Changes to a minibinder against a Sphingobacteriaceae DUF4369 domain-containing protein

Target sequence: MKCKKTFLYLMLLLIYLPFSGWAGNIEKYQQGYYLDSVQHKIEGLIAFDGSSCQYFFFKKKLGDKETKVNVAQCSRFDIGEHVFERIDHIDFVTMVRKRPIDSAFAELLENGTVKLYKISLELSKMDGAHKMSSTAAQLSGTDGGGLSGYLTKTRVYYYMKRDNETKYTRVESRKSKFKPQMEAYLKDKADVIAQLKNNKDYSYNNLELILKDYNK

Starting binder: MSEKFKNIMRGLIDYIRQIKIEDPALRKRLLDSASELAGLDYSKMSKGEVVRAWLPVIEGVENADLDPMDKNNIIIMLLFGAMTVLESL

Co-folded model of the target and the binder:
Amino acid sequence: MKCKKTFLYLMLLLIYLPFSGWAGNIEKYQQGYYLDSVQHKIEGLIAFDGSSCQYFFFKKKLGDKETKVNVAQCSRFDIGEHVFERIDHIDFVTMVRKRPIDSAFAELLENGTVKLYKISLELSKMDGAHKMSSTAAQLSGTDGGGLSGYLTKTRVYYYMKRDNETKYTRVESRKSKFKPQMEAYLKDKADVIAQLKNNKDYSYNNLELILKDYNK
Amino acid sequence: MSEKFKNIMRGLIDYIRQIKIEDPALRKRLLDSASELAGLDYSKMSKGEVVRAWLPVIEGVENADLDPMDKNNIIIMLLFGAMTVLESL
Repeated sequence: MKCKKTFLYLMLLLIYLPFSGWAGNIEKYQQGYYLDSVQHKIEGLIAFDGSSCQYFFFKKKLGDKETKVNVAQCSRFDIGEHVFERIDHIDFVTMVRKRPIDSAFAELLENGTVKLYKISLELSKMDGAHKMSSTAAQLSGTDGGGLSGYLTKTRVYYYMKRDNETKYTRVESRKSKFKPQMEAYLKDKADVIAQLKNNKDYSYNNLELILKDYNK
Repeated sequence: MSEKFKNIMRGLIDYIRQIKIEDPALRKRLLDSASELAGLDYSKMSKGEVVRAWLPVIEGVENADLDPMDKNNIIIMLLFGAMTVLESL
């Protein structure tokens, strides 16, 4: 062990470690774990960045060869405080693939009588879209900059489920549909129903608040 | 225009026809916009002119009262169409 390498390594660790703790989306890999098909906890580094909802990349440690872990191999993974579960039979369609997606990794936002899940995708990072990303980069310095914004926008989908249900319910965002859906789904809590009817903050933009209140 | 572009636009129009859009004015606007973009003569257009033709349509879908899955799928197909044209110029 040489002093030069040890000193340089310590300097990099001191600078890199604090920055890594705050560099979520900037740093591709973050500390976490996943549960394998027999529920064994496998600790390491996970990358899950909106490029797919059907797999994540895993390394045991920096410098290792990455592996792809898909929804057939894993029921749950955690990245820091964020919990991701496999959700199944969701009939999810994205035109990038043109086939229904039956299973996806979704972030668990509320964990109670009703569970709330979020799927996030970014078109510019998805497979099939790599040519679009190259073309958008060529146009960024021209009239085409506005198209780039739509390619990089995070596209979000919400699902909710009770333990006694066999299917996930995709949350409706249309104005005429949202409140009727939530009133029907949450009808057993009269105080939540009253808030849905009378409180302007009980809107699609505050879905986490609604379900947090329901699950109390 | 390329066979790829024609297939994207046919697929987009078919998709809009298949989904449930309760507002007839919105449905007509989306179909008319998609058909107009499919029928332009791109051999006479600059890249800037293509962007100016497509961007308002994409923005109109983003702001429309549509289910997020349907909205995002329409936007994805519009972006594929626009990029296919832009790559050919």

Every structure and binding effect described here is predicted by computer rather than measured.

1. What does V51H/D65W do to the starting binder? Its Val51, in helix 3, rests on target Asp143, Gly144 and Leu147, while its loop residue Asp65 touches target Arg174 and hydrogen-bonds to the Lys175 backbone. Result: The pair is expected to hurt, so the starting binder remains the current lead. His51 keeps only target Leu147, and Trp65 meets Arg174 and Lys177 without the hydrogen bond. Either larger side chain may fit poorly.

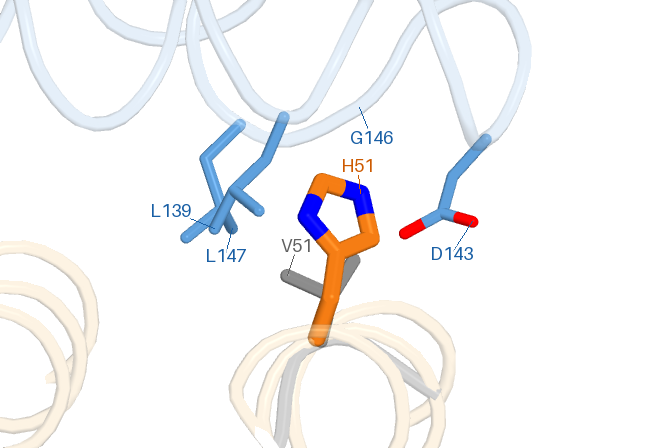
V51H near target Asp143 and Leu147, with the old binder overlaid on the new pose (old side chain gray, new orange, target residues blue). These views use one predicted model apiece and draw its polar contacts as dashes; the text follows the consensus of the predictions, so the two can differ.

2. How does N72D/M83Y fare? In binder helix 4, Asn72 hydrogen-bonds to target Arg155 and Tyr157, and Met83 lies against target Met132, Thr135, Ala136 and Leu147. Result: This mutant is expected to be a stronger binder and becomes the current lead. Asp72 forms a salt bridge with target Arg155 while keeping the Tyr157 bond, and Tyr83 adds target Leu151. Charge pairing, fuller packing of a largely nonpolar pocket, or both could be responsible.

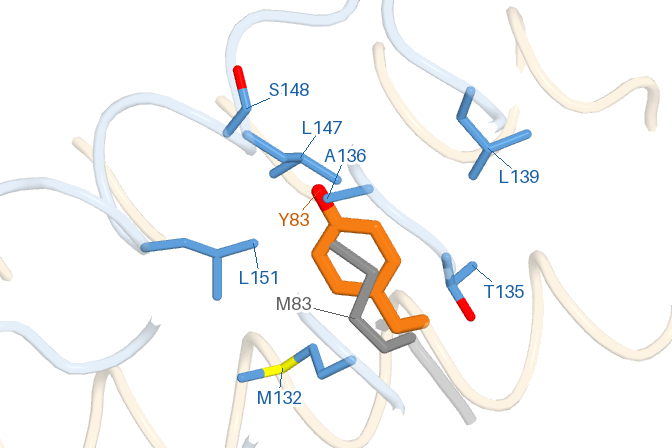
M83Y among target Met132, Thr135, Leu147 and Leu151.

3. What happens with M69W/N73I? In binder helix 4, Met69 contacts target Phe92, Val93, Tyr157 and Arg170, and Asn73 hydrogen-bonds to the target backbone at Val93 and Met95. Result: By the model, the mutant is far less likely to bind, and it is dropped. It cannot be placed reliably on the target, so its contacts are unknown. Tryptophan may be too bulky, and isoleucine's side chain cannot form hydrogen bonds.

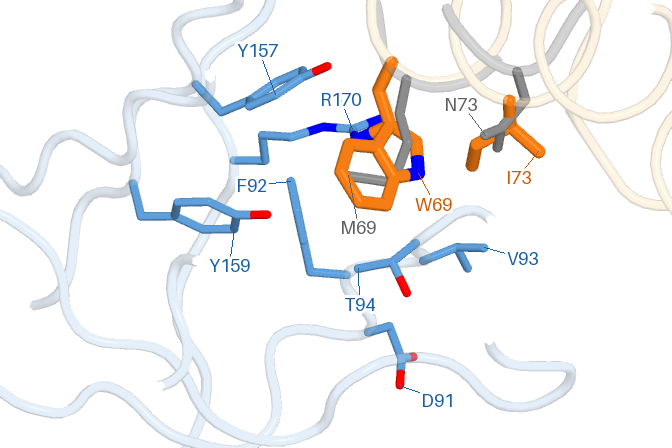
M69W/N73I with target Phe92, Val93, Tyr157 and Arg170.

4. What is the effect of P68T/L86W? At opposite ends of binder helix 4, Pro68 grazes target Tyr157, Arg170 and Ser173, and Leu86 touches target Leu139. Result: Predicted binding is about the same, and the current lead stays. Thr68 settles against target Tyr157 and Ser173, bonding to the latter through the backbone, while Trp86 still meets Leu139. Packing lost elsewhere may offset the gains.

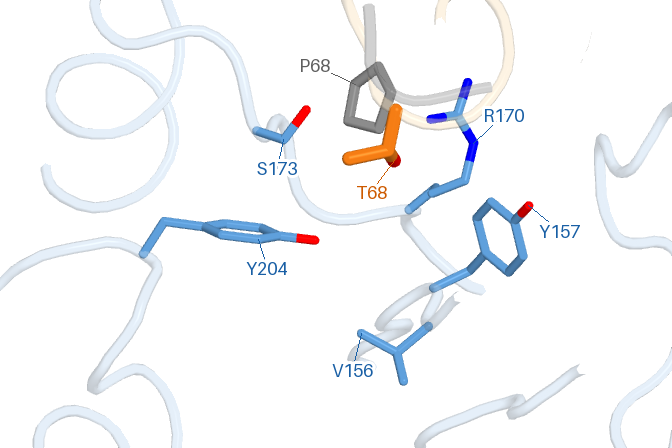
P68T beside target Tyr157, Arg170 and Ser173.

5. What about E62W/L79V/L86V? Binder Glu62, in helix 3, forms salt bridges with target Lys153 and Arg155. It and binder Leu79 touch target Tyr150, while Leu86 meets target Leu139. Result: A weaker binder is expected, and the changes are discarded. The binder shifts, with Trp62 on target Gly146, Leu147 and Tyr150, Val79 on Met132, Thr135 and Leu151, and Val86 just brushing Gln138. The lost salt bridges and the shorter side chains at 79 and 86 may all contribute.

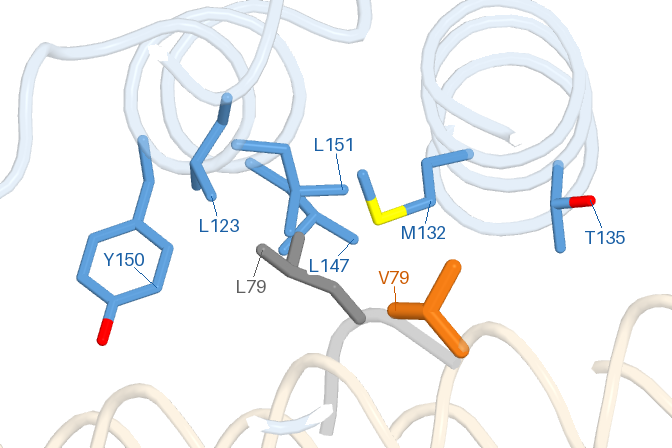
L79V among target Met132, Thr135, Tyr150 and Leu151.

6. How does I58L/E87W compare with the current lead? Binder Ile58, in helix 3, leans on target Tyr150, and Glu87, in helix 4, pairs with target Lys131 and hydrogen-bonds to Thr135. Result: The changes are expected to be neutral and are not kept. Leu58 retains target Tyr150, and Trp87 lies on target Thr135 and Gln138. That packing, with a new backbone hydrogen bond from binder Gly48 to target Asp143, may compensate for the lost polar contacts.

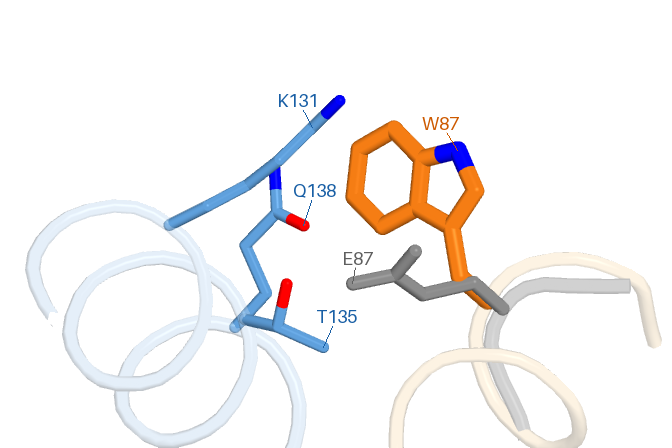
E87W near target Lys131, Thr135 and Gln138.

7. What follows from M77K/Y83F? In binder helix 4, Met77 touches target Met95, and Tyr83 occupies the target pocket around Met132, Leu147 and Leu151. Result: The model finds binding about equally likely, so the current lead stands. Lys77 has no lasting target contact, while Phe83 keeps all of tyrosine's packing partners. This suggests that the Met77 contact and the hydroxyl at 83 are dispensable here.

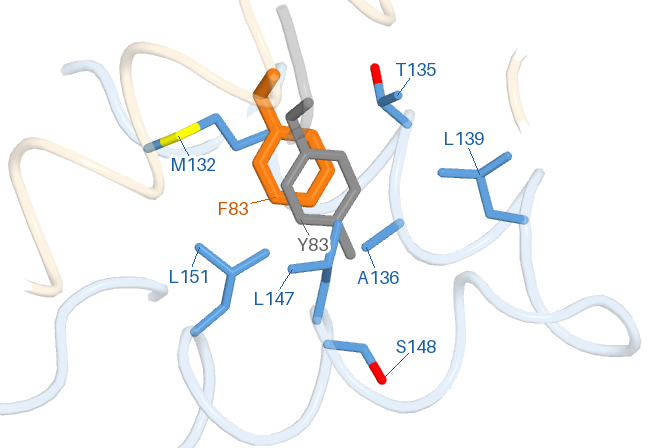
Y83F among target Met132, Ala136, Leu147 and Leu151.

8. What does E59K/N73D do? Binder Glu59, in helix 3, hardly reaches target Tyr150, while Asn73 hydrogen-bonds to the target backbone at Val93 and Met95. Result: The pair is expected to hurt greatly and is rejected. Lys59 stays marginal, but Asp73 loses the backbone bonds. Position 73 is the likelier cause, since aspartate lacks the amide that can donate hydrogen bonds to backbone carbonyls, and its charge is costly to bury.

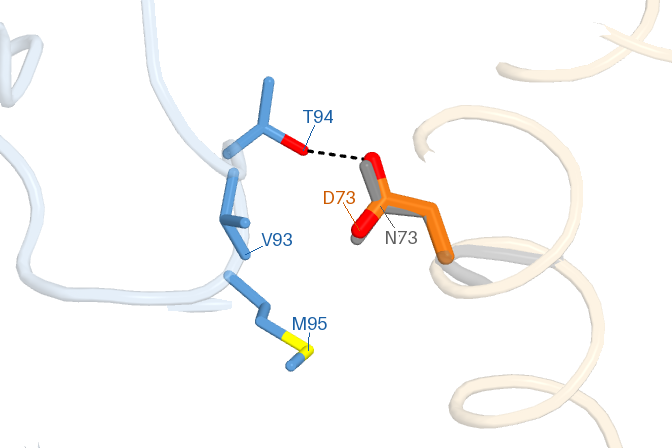
N73D by target Val93, Thr94 and Met95, with the old binder overlaid on the new pose.

9. How does M69Q/I76V/Y83M turn out? Along binder helix 4, Met69 sits by target Phe92, Val93, Tyr157 and Arg170, Ile76 touches target Leu123, and Tyr83 fills its pocket. Result: This mutant is expected to be a much weaker binder and is set aside. Gln69 hydrogen-bonds to target Arg170 and the Val93 backbone but leaves Tyr157. Val76 touches target Val96 and Leu123, and Met83 misses target Leu151. The new bonds apparently cannot make up for poorer nonpolar packing.

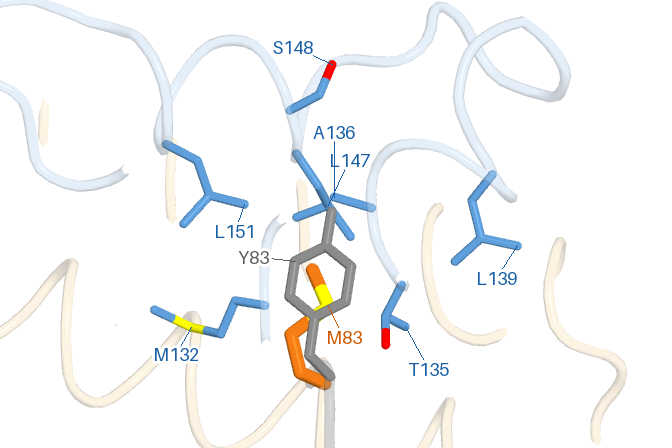
Y83M with target Met132, Thr135, Leu147 and Leu151.

10. What comes of M69L/M77F? Binder Met69 lies in the target patch around Phe92 and Tyr157, and Met77 rests on target Met95. Result: The changes are expected to help, and both enter the current lead. Leu69 keeps methionine's partners and adds target Asp91, Phe77 meets target Val96, and binder Asn73 now bonds to the backbone of target Thr94. A closer fit along this largely nonpolar target loop is plausible, though neither change can be credited alone.

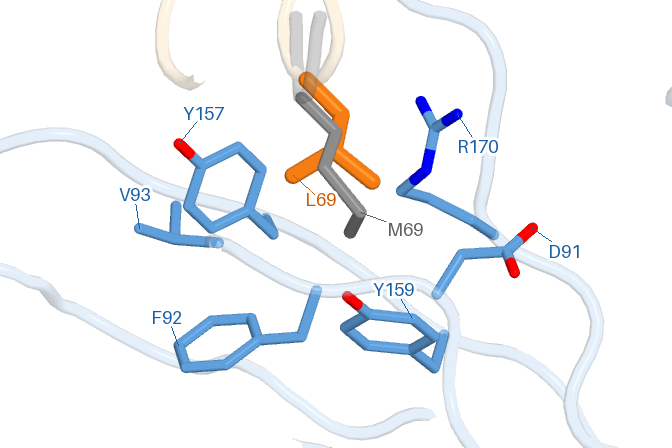
M69L among target Asp91, Phe92, Val93, Tyr157 and Arg170.

11. What happens with Y15R/W54Y/F80H? Binder Tyr15 (helix 1) and Trp54 (helix 3) make no consistent target contact, while Phe80 (helix 4) touches target Met95, Val96 and Met132. Result: The mutant is more likely to bind, by the model, and takes over as the current lead. Arg15 hydrogen-bonds to the backbone of target Val96, Tyr54 grazes target Leu147, and His80 keeps both methionines. Binder Tyr83 also gains a bond to the backbone of target Ser148. The added hydrogen bonds may explain the gain.

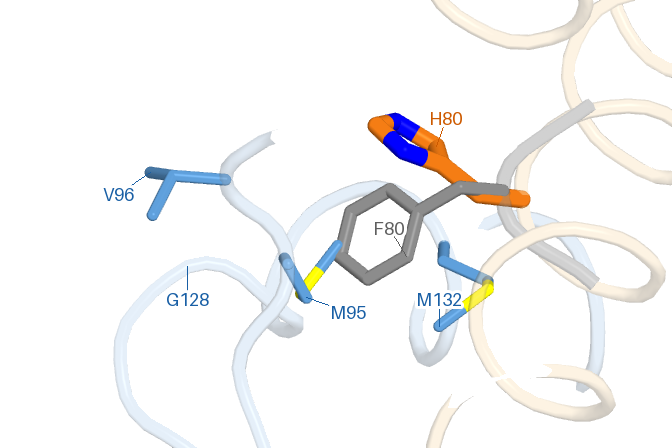
F80H near target Met95, Val96 and Met132.

12. What is the effect of R15Y/L69F? Binder Arg15 bonds to the backbone of target Val96, and Leu69 nestles among target Asp91, Phe92, Val93, Tyr157 and Arg170. Result: A far weaker binder is expected, so neither change is kept. Tyr15 touches target Val93 but lacks arginine's bond, Phe69 loses Val93, and binder Asn73 loses its bond to target Thr94. A ring at 69 may crowd the target loop, as tryptophan might in mutant 3, but the reversion at 15 could share the blame.

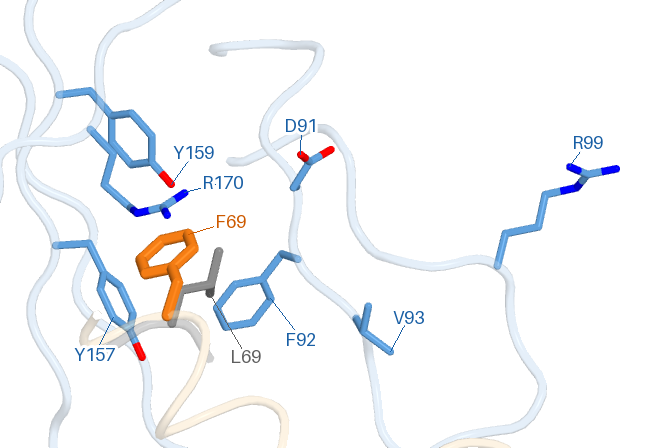
L69F with target Asp91, Phe92, Val93, Tyr157 and Arg170.

13. How does E62D/L69V fare? Binder Glu62 touches target Tyr150 and pairs with Lys153 and Arg155, while Leu69 occupies the patch around target Phe92. Result: Little difference in binding is expected, and the current lead is retained. Asp62 keeps target Tyr150 and Lys153 but not Arg155, and Val69 keeps target Phe92, Tyr157 and Arg170. Both shorter residues preserve the original chemistry, which may be enough.

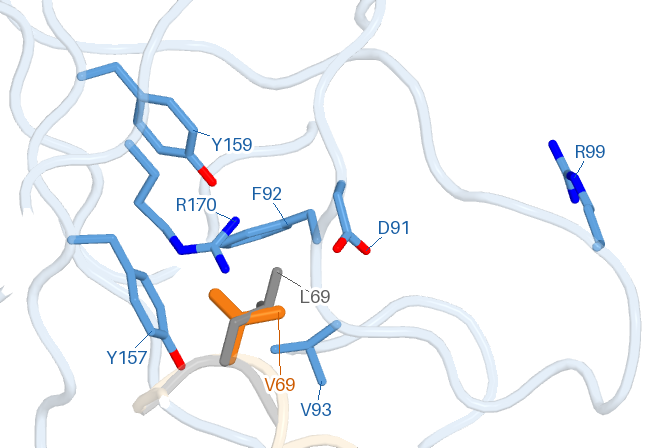
L69V beside target Phe92, Tyr157 and Arg170.

14. What about R10N/F77Y? Binder Arg10, in helix 1, lies against the likewise positive target Arg97, and Phe77 rests on target Val96. Result: The pair is expected neither to help nor to hurt, and it is not adopted. Asn10 has no stable target contact, and Tyr77 only skims target Met95, Val96 and Arg97. Relief of charge repulsion may balance the lost packing, or both positions may matter little.

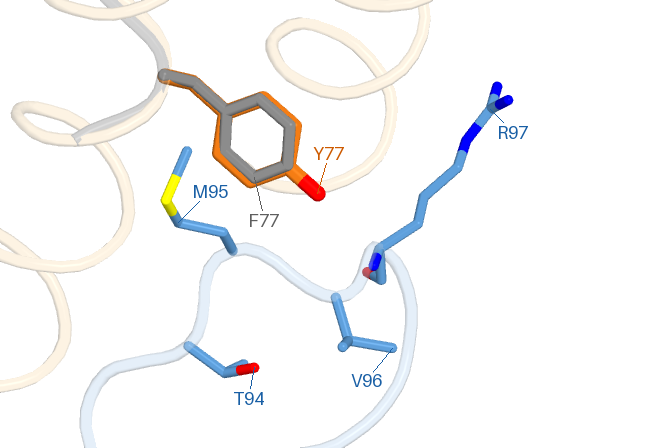
F77Y near target Met95, Val96 and Arg97.

15. What does R10E/D72E/Y83H do? Binder Arg10 adjoins target Arg97, Asp72 bonds to target Arg155 and Tyr157, and Tyr83 fills its pocket while bonding to the backbone of target Ser148. Result: By the model, binding becomes much less likely, and the mutant is dropped. Glu10 finds no regular partner, and Glu72 keeps the salt bridge but loses the Tyr157 bond. His83 touches target Lys131 and Met132 and bonds to Thr135, giving up Ala136, Leu139, Leu147, Ser148 and Leu151. The vacated pocket is a likely cost, possibly along with the longer acid at 72.

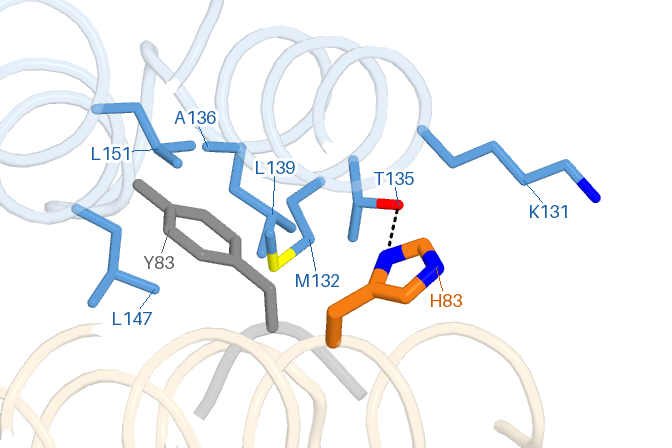
Y83H with target Lys131, Met132, Thr135 and Leu147.

16. How does N7W/E59V compare with the current lead? Binder Asn7, in helix 1, only brushes target Arg97, as Glu59 does target Tyr150. Result: Expected binding is essentially unchanged, and the current lead stays. Trp7 lies against target Val96 and Arg97, while Val59 remains at the fringe of Tyr150. The contacts do not explain why the extra packing brings no gain.

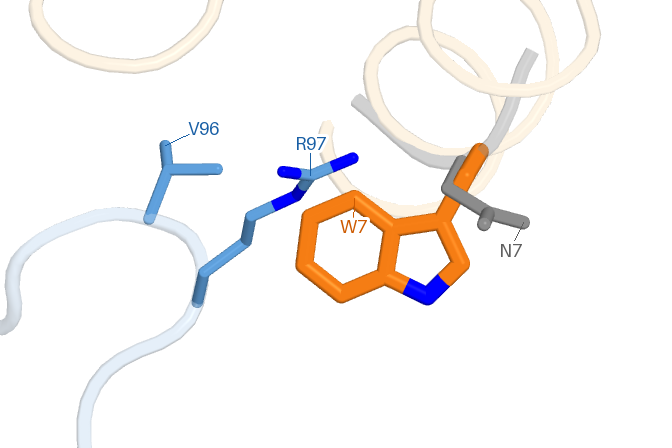
N7W beside target Val96 and Arg97.

The best design overall is mutant 11, which carries Y15R/W54Y/M69L/N72D/M77F/F80H/M83Y. It is expected to be a much stronger binder than the starting design, and its interface is modelled with confidence.

Final binder: MSEKFKNIMRGLIDRIRQIKIEDPALRKRLLDSASELAGLDYSKMSKGEVVRAYLPVIEGVENADLDPLDKDNIIIFLLHGAYTVLESL

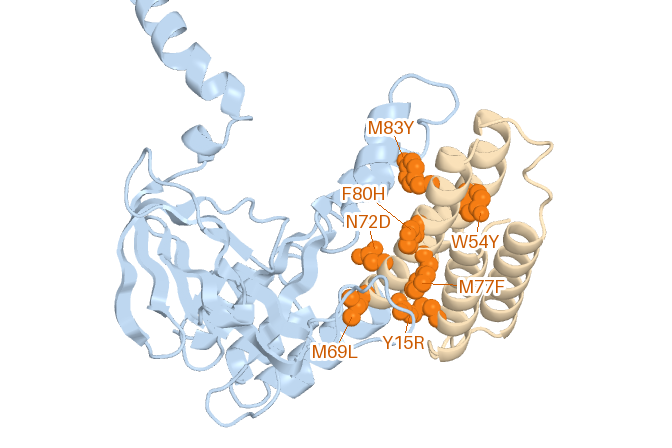
The whole final complex, with the target pale blue, the binder pale orange and side chains that differ from the start as orange spheres.

What does this target want from a binder? The predictions favor an interface carried by binder helix 4, although each position's role is inferred from changes made in groups. They favor a moderately sized aliphatic residue such as leucine at 69, against target Phe92 and Tyr157, and tyrosine or phenylalanine at 83, in the target pocket lined by Met132, Leu147 and Leu151. Between these, they favor aspartate at 72 for target Arg155 and Tyr157, and asparagine at 73 for the target's loop backbone, with binder Ile76 and Leu79 adding nonpolar packing.

In support, the predictions favor aliphatic residues at binder positions 51, 55 and 58 over target Leu147 and Tyr150, an acid at 62 facing target Lys153, and arginine at 15 reaching the backbone of target Val96. Binder positions 7, 68, 77 and 87 appear more permissive. The changes to avoid, on this evidence, are aromatic or polar residues at 69, isoleucine or aspartate at 73, methionine or histidine at 83, and loss of the negative charge at 62.